# Antibody variants against muconolactone delta-isomerase

Target, muconolactone delta-isomerase: MEFLVRTVNNLPPDTPPERREELRRAERARARELREAGILKRLWRVPGTTGTVGLYEAADATELHDALASLPMFPWMTITVEPLATHPQEREA

Starting antibody Fv, numbered sequentially along its heavy (H:) and light (L:) chains: VH: QVQLQQSGPRLVRPSQTLSLTCAISGDSGGVLITLWSWIRQSPSRGLEWLGRTVLRKLPRNDYAVSVKSRITVNPDTSRNQFTLQLNSVTPEDTALYYCAHRGFGILPSSFHYWGQGTLVTVSS VL: QSALTQPASVSGSPGQSITISCTGTSSDVGRYLVVSWYQQHPDKAPKVLLYDVDKRPSGVSSRFSGSKSGNTASLTISGLQAEDQADYHCSSYTDNNEYVFGGGTKLTVL

Binding has not been measured, and every structure and outcome here is a computed prediction.

1. How does H:L35Y affect recognition of the target? Result: Predicted recognition suffers badly. In the starting design, H:L35 in CDR-H1 rests against target E36, whereas the mutant cannot be placed reliably. The tyrosine hydroxyl may suit this close contact poorly.

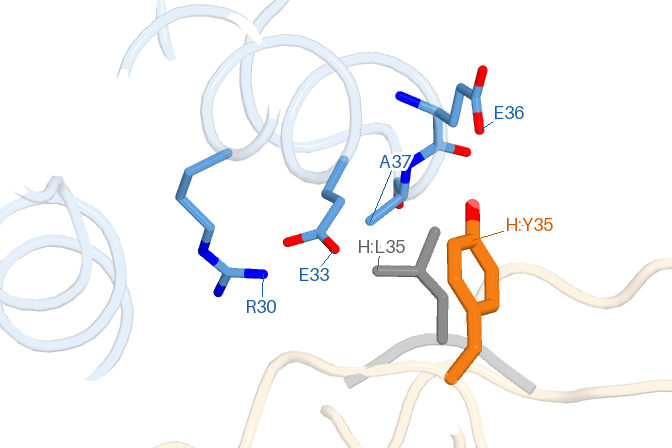
H:L35Y near target E36 and A37, with the old side chain gray, the new one orange and target residues blue. Here and below, any dashes link polar atoms that lie close in one sampled model; the discussion ignores those that don't recur across predictions.

2. Is the H:I33H mutant a better binder than the starting design? Result: No, it is predicted to be far poorer. H:I33 in CDR-H1 lies against target A37 and I39, and histidine leaves the binding mode uncertain. This nonpolar patch probably prefers a hydrophobic partner.

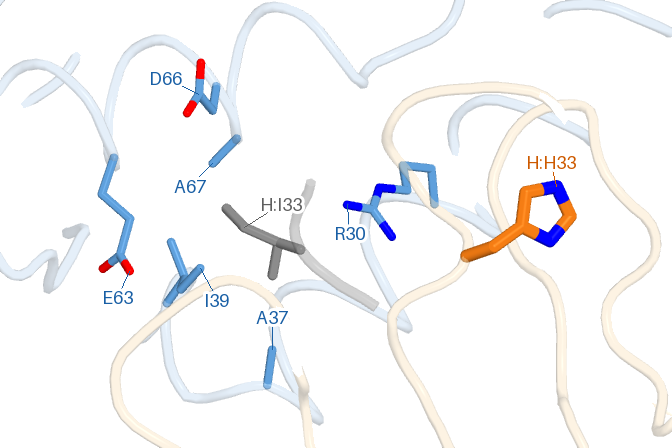
H:I33H laid onto the earlier pose, near target A37 and I39.

3. Does the antibody bind better with H:L35D? Result: No, much worse in the prediction. No dependable complex emerges. Replacing the leucine that touches target E36 with aspartate would plausibly bring negative charges together.

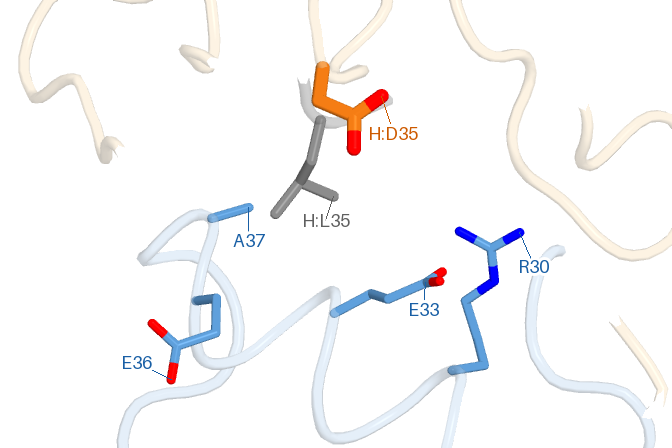
H:L35D near target E33, E36 and A37.

4. What does H:I33Q/H:V54T do to recognition? Result: Modelled recognition falls sharply. H:I33 and the CDR-H2 residue H:V54 both cover target A37, and the mutant has no trustworthy placement. Added polarity is a likely cause, though neither edit is tested alone.

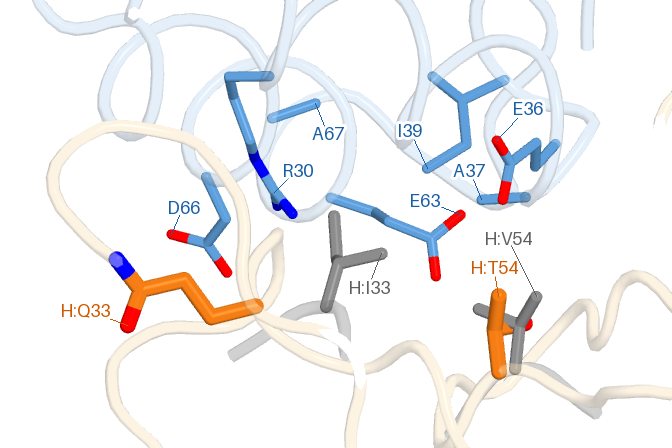
H:I33Q/H:V54T laid onto the earlier pose, near target A37 and I39.

5. Does H:K57G make a better binder than the starting design? Result: No, the prediction is poorer. H:K57 in CDR-H2 touches target A59, forms a salt bridge with D60 and hydrogen-bonds through its backbone to E63. With glycine the pose is uncertain, perhaps because the charge is gone and the loop is looser.

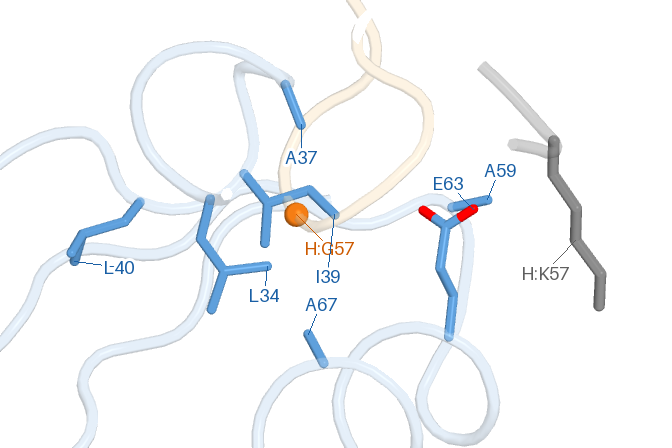
H:K57G laid onto the earlier pose, near target A59 and E63.

6. Is binding better with H:P108G? Result: Yes, predicted binding is better, and this mutant becomes the current lead. The CDR-H3 proline only grazes target E33, and glycine likewise skims A29 and E33. Elsewhere, L:K55 gains contact with target R25. With so little direct contact at H:108, the benefit may come from backbone freedom.

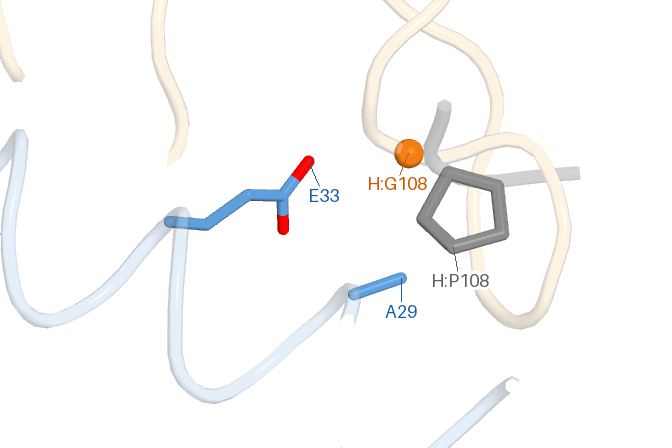
H:P108G near target A29 and E33.

7. How does L:L33D/L:K55R affect recognition? Result: Computed recognition improves, and both edits join the current lead. Neither residue at L:33 in CDR-L1 makes a steady target contact here. In CDR-L2, L:R55 stays near the similarly charged target R25 but loses the lysine's packing. H:R60 leaves target A37 and K41, possibly easing repulsion from the latter, but the contacts do not clearly explain the gain.

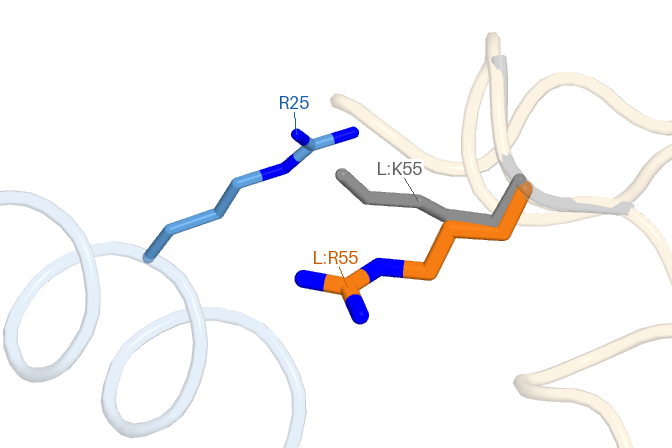
L:K55R near target R25, with the old binder laid onto the new pose.

8. Is H:R56W/H:L58V a better binder than the current lead? Result: No, it is expected to be poorer. In CDR-H2, H:R56 hydrogen-bonds to the target backbone at A37, G38 and E57 and pairs with E63. Tryptophan offers only packing, against target I39, E63, D66 and A67. Valine loses the contact of H:L58 with target E57 to A59, and the bridge from H:K57 to target D60 also goes. Either edit could be responsible.

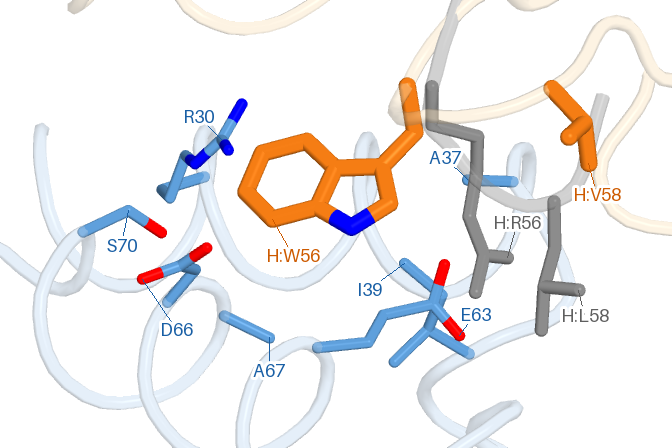
H:R56W/H:L58V near target I39, E63, D66 and A67, with the old binder laid onto the new pose.

9. Does the antibody bind better with H:F104K/L:N97R? Result: No, worse as modelled. H:F104 in CDR-H3 covers target E33, L34 and A37, while lysine finds no lasting partner. In CDR-L3, L:R97 keeps a hydrogen bond to the target backbone at E36 and adds one at R35. The lost aromatic packing may outweigh that addition.

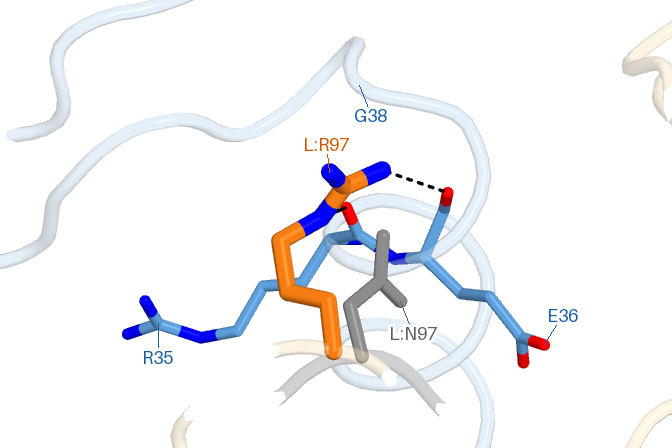
L:N97R near target R35, E36 and G38.

10. What is the effect of L:Y93K on recognition? Result: Predicted recognition suffers. L:Y93 in CDR-L3 lies against target R32 and E36, and lysine retains only R32. A broad, neutral ring probably suits this spot better than a positive charge beside arginine.

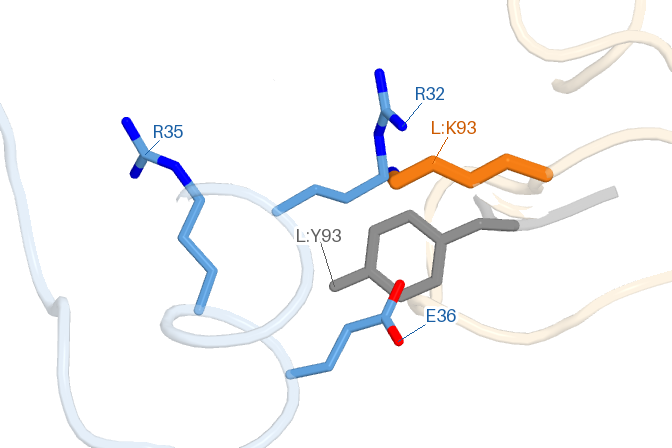
L:Y93K near target R32, R35 and E36.

11. Does H:V54F outperform the current lead? Result: No, it is a far poorer binder in the prediction. Both side chains touch target A37, but H:L32 loses target D66 and H:S109 loses its hydrogen bond to target R32. Although H:R60 regains target A37, the ring seems too bulky to preserve the surrounding fit.

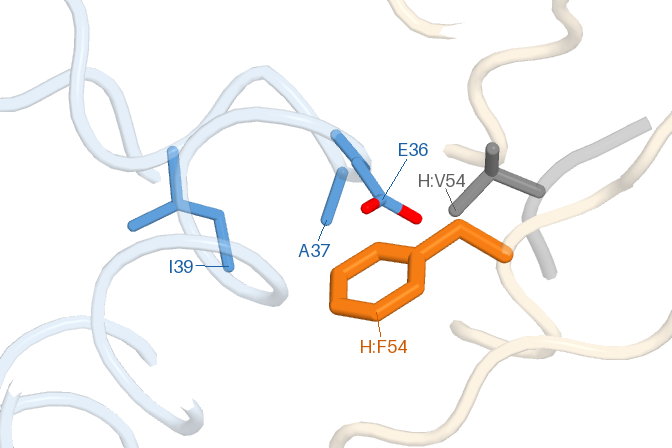
H:V54F near target E36, A37 and I39.

12. Is binding better with H:L35F/L:V34S? Result: Yes, modelled binding is better, and the current lead takes both edits. H:F35 reaches target A37 as well as E36, while L:S34 in CDR-L1 keeps the valine's contact with target R32. H:I33 gains packing against target A37, H:S109 bonds to target E36, and H:R52 trades its salt bridge with E36 for a bond to that residue's backbone. A ring without tyrosine's hydroxyl may fill the space well, but the credit cannot be divided between the edits.

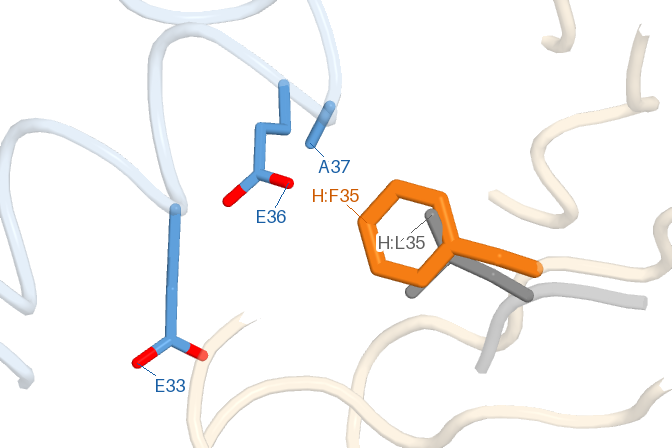
H:L35F near target E33, E36 and A37.

13. How does H:G108P affect recognition? Result: Computed recognition drops steeply. Glycine brushes target R32 and E33, whereas proline has no steady contact. The antibody shifts, and despite new CDR-H1 contacts, H:I33 leaves target A37 and H:R52 leaves target E36. This again suggests that CDR-H3 needs a shape that proline restricts.

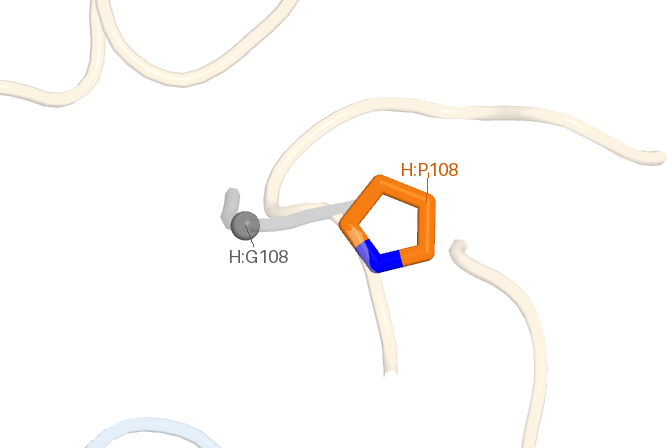
H:G108P with the old binder laid onto the new pose and no target residue close enough to draw.

14. Is H:F104I/L:R55T a better binder than the current lead? Result: No, it is predicted to be poorer. Isoleucine keeps target R30 and E33 but loses L34, and hydrogen bonds from H:G105 to target E33 and H:S109 to target R32 disappear. Threonine removes a positive charge near target R25 and makes no steady contact. Loss of the ring is a plausible cause, though it is not isolated.

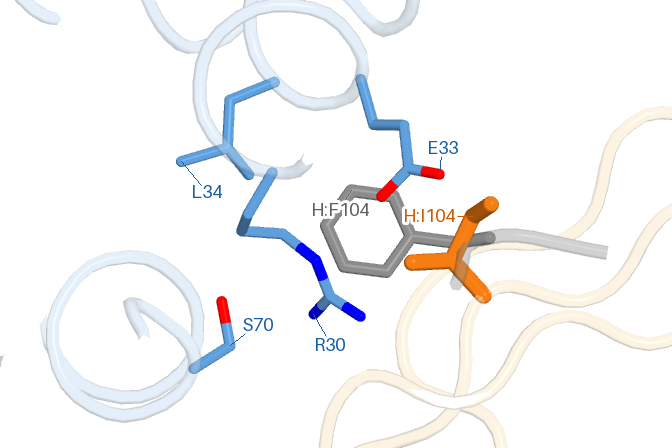
H:F104I near target R30, E33 and L34.

15. Does the antibody bind better with H:R56K/H:R60L? Result: No, predicted binding is much worse. Lysine still touches target I39 but loses the arginine's bonds to the target backbone and its bridge to E63. Leucine only skims target A37 and G38, where H:R60 rests on G38, and the pose moves. Charge alone may be insufficient at H:56, although the second edit could contribute.

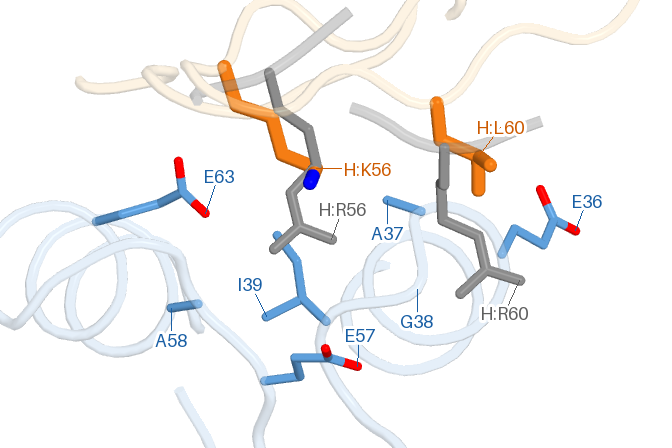
H:R56K/H:R60L near target A37, G38, I39, E57 and E63.

16. What does L:D54N do to recognition? Result: Predicted recognition looks essentially the same, so the current lead stays. The salt bridge from this CDR-L2 position to target R25 becomes a hydrogen bond, suggesting that a neutral polar partner is enough.

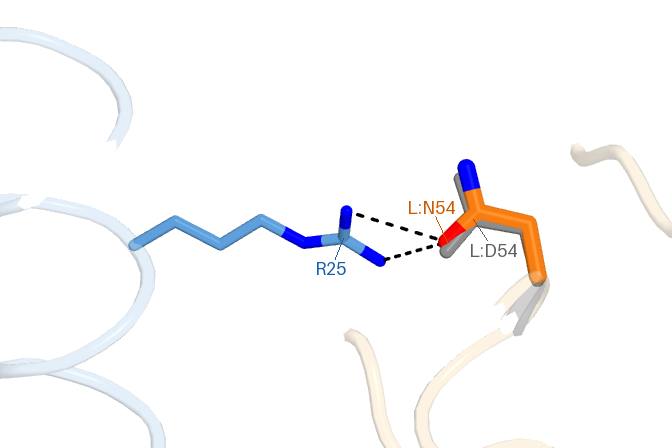
L:D54N near target R25.

The best design overall is mutant 12, which carries H:L35F/H:P108G/L:L33D/L:V34S/L:K55R. Its interface is confidently modelled, and it is predicted to bind far better than the starting design.

Final sequence: VH: QVQLQQSGPRLVRPSQTLSLTCAISGDSGGVLITFWSWIRQSPSRGLEWLGRTVLRKLPRNDYAVSVKSRITVNPDTSRNQFTLQLNSVTPEDTALYYCAHRGFGILGSSFHYWGQGTLVTVSS VL: QSALTQPASVSGSPGQSITISCTGTSSDVGRYDSVSWYQQHPDKAPKVLLYDVDRRPSGVSSRFSGSKSGNTASLTISGLQAEDQADYHCSSYTDNNEYVFGGGTKLTVL

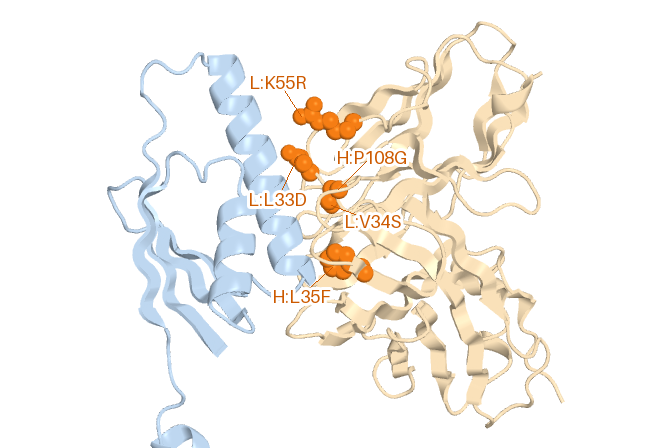
The final complex, with the target pale blue, the binder pale orange and side chains that differ from the start as orange spheres.

The predictions favor a binder that covers the target helix around E33, E36 and A37 with hydrophobic side chains of the appropriate size: isoleucine at H:33, compact valine at H:54 and, on the evidence of paired edits, phenylalanine at H:35 and H:104. They also favor tyrosine at L:93 against target R32 and E36, and flexible glycine at H:108.

Polar contacts surround this patch in the preferred model. H:R56 bonds to the target backbone and E63, and H:K57 pairs with target D60. H:R52, H:R102, H:S109 and L:Y99 engage target E36, and L:D52 pairs with target R32, though these positions are not varied. At L:54, aspartate and asparagine serve about equally.

The predictions argue against histidine at H:33, tyrosine or aspartate at H:35, a bulky ring at H:54, glycine at H:57, lysine at L:93 and proline at H:108. Less directly, they discourage replacing H:R56 or H:F104.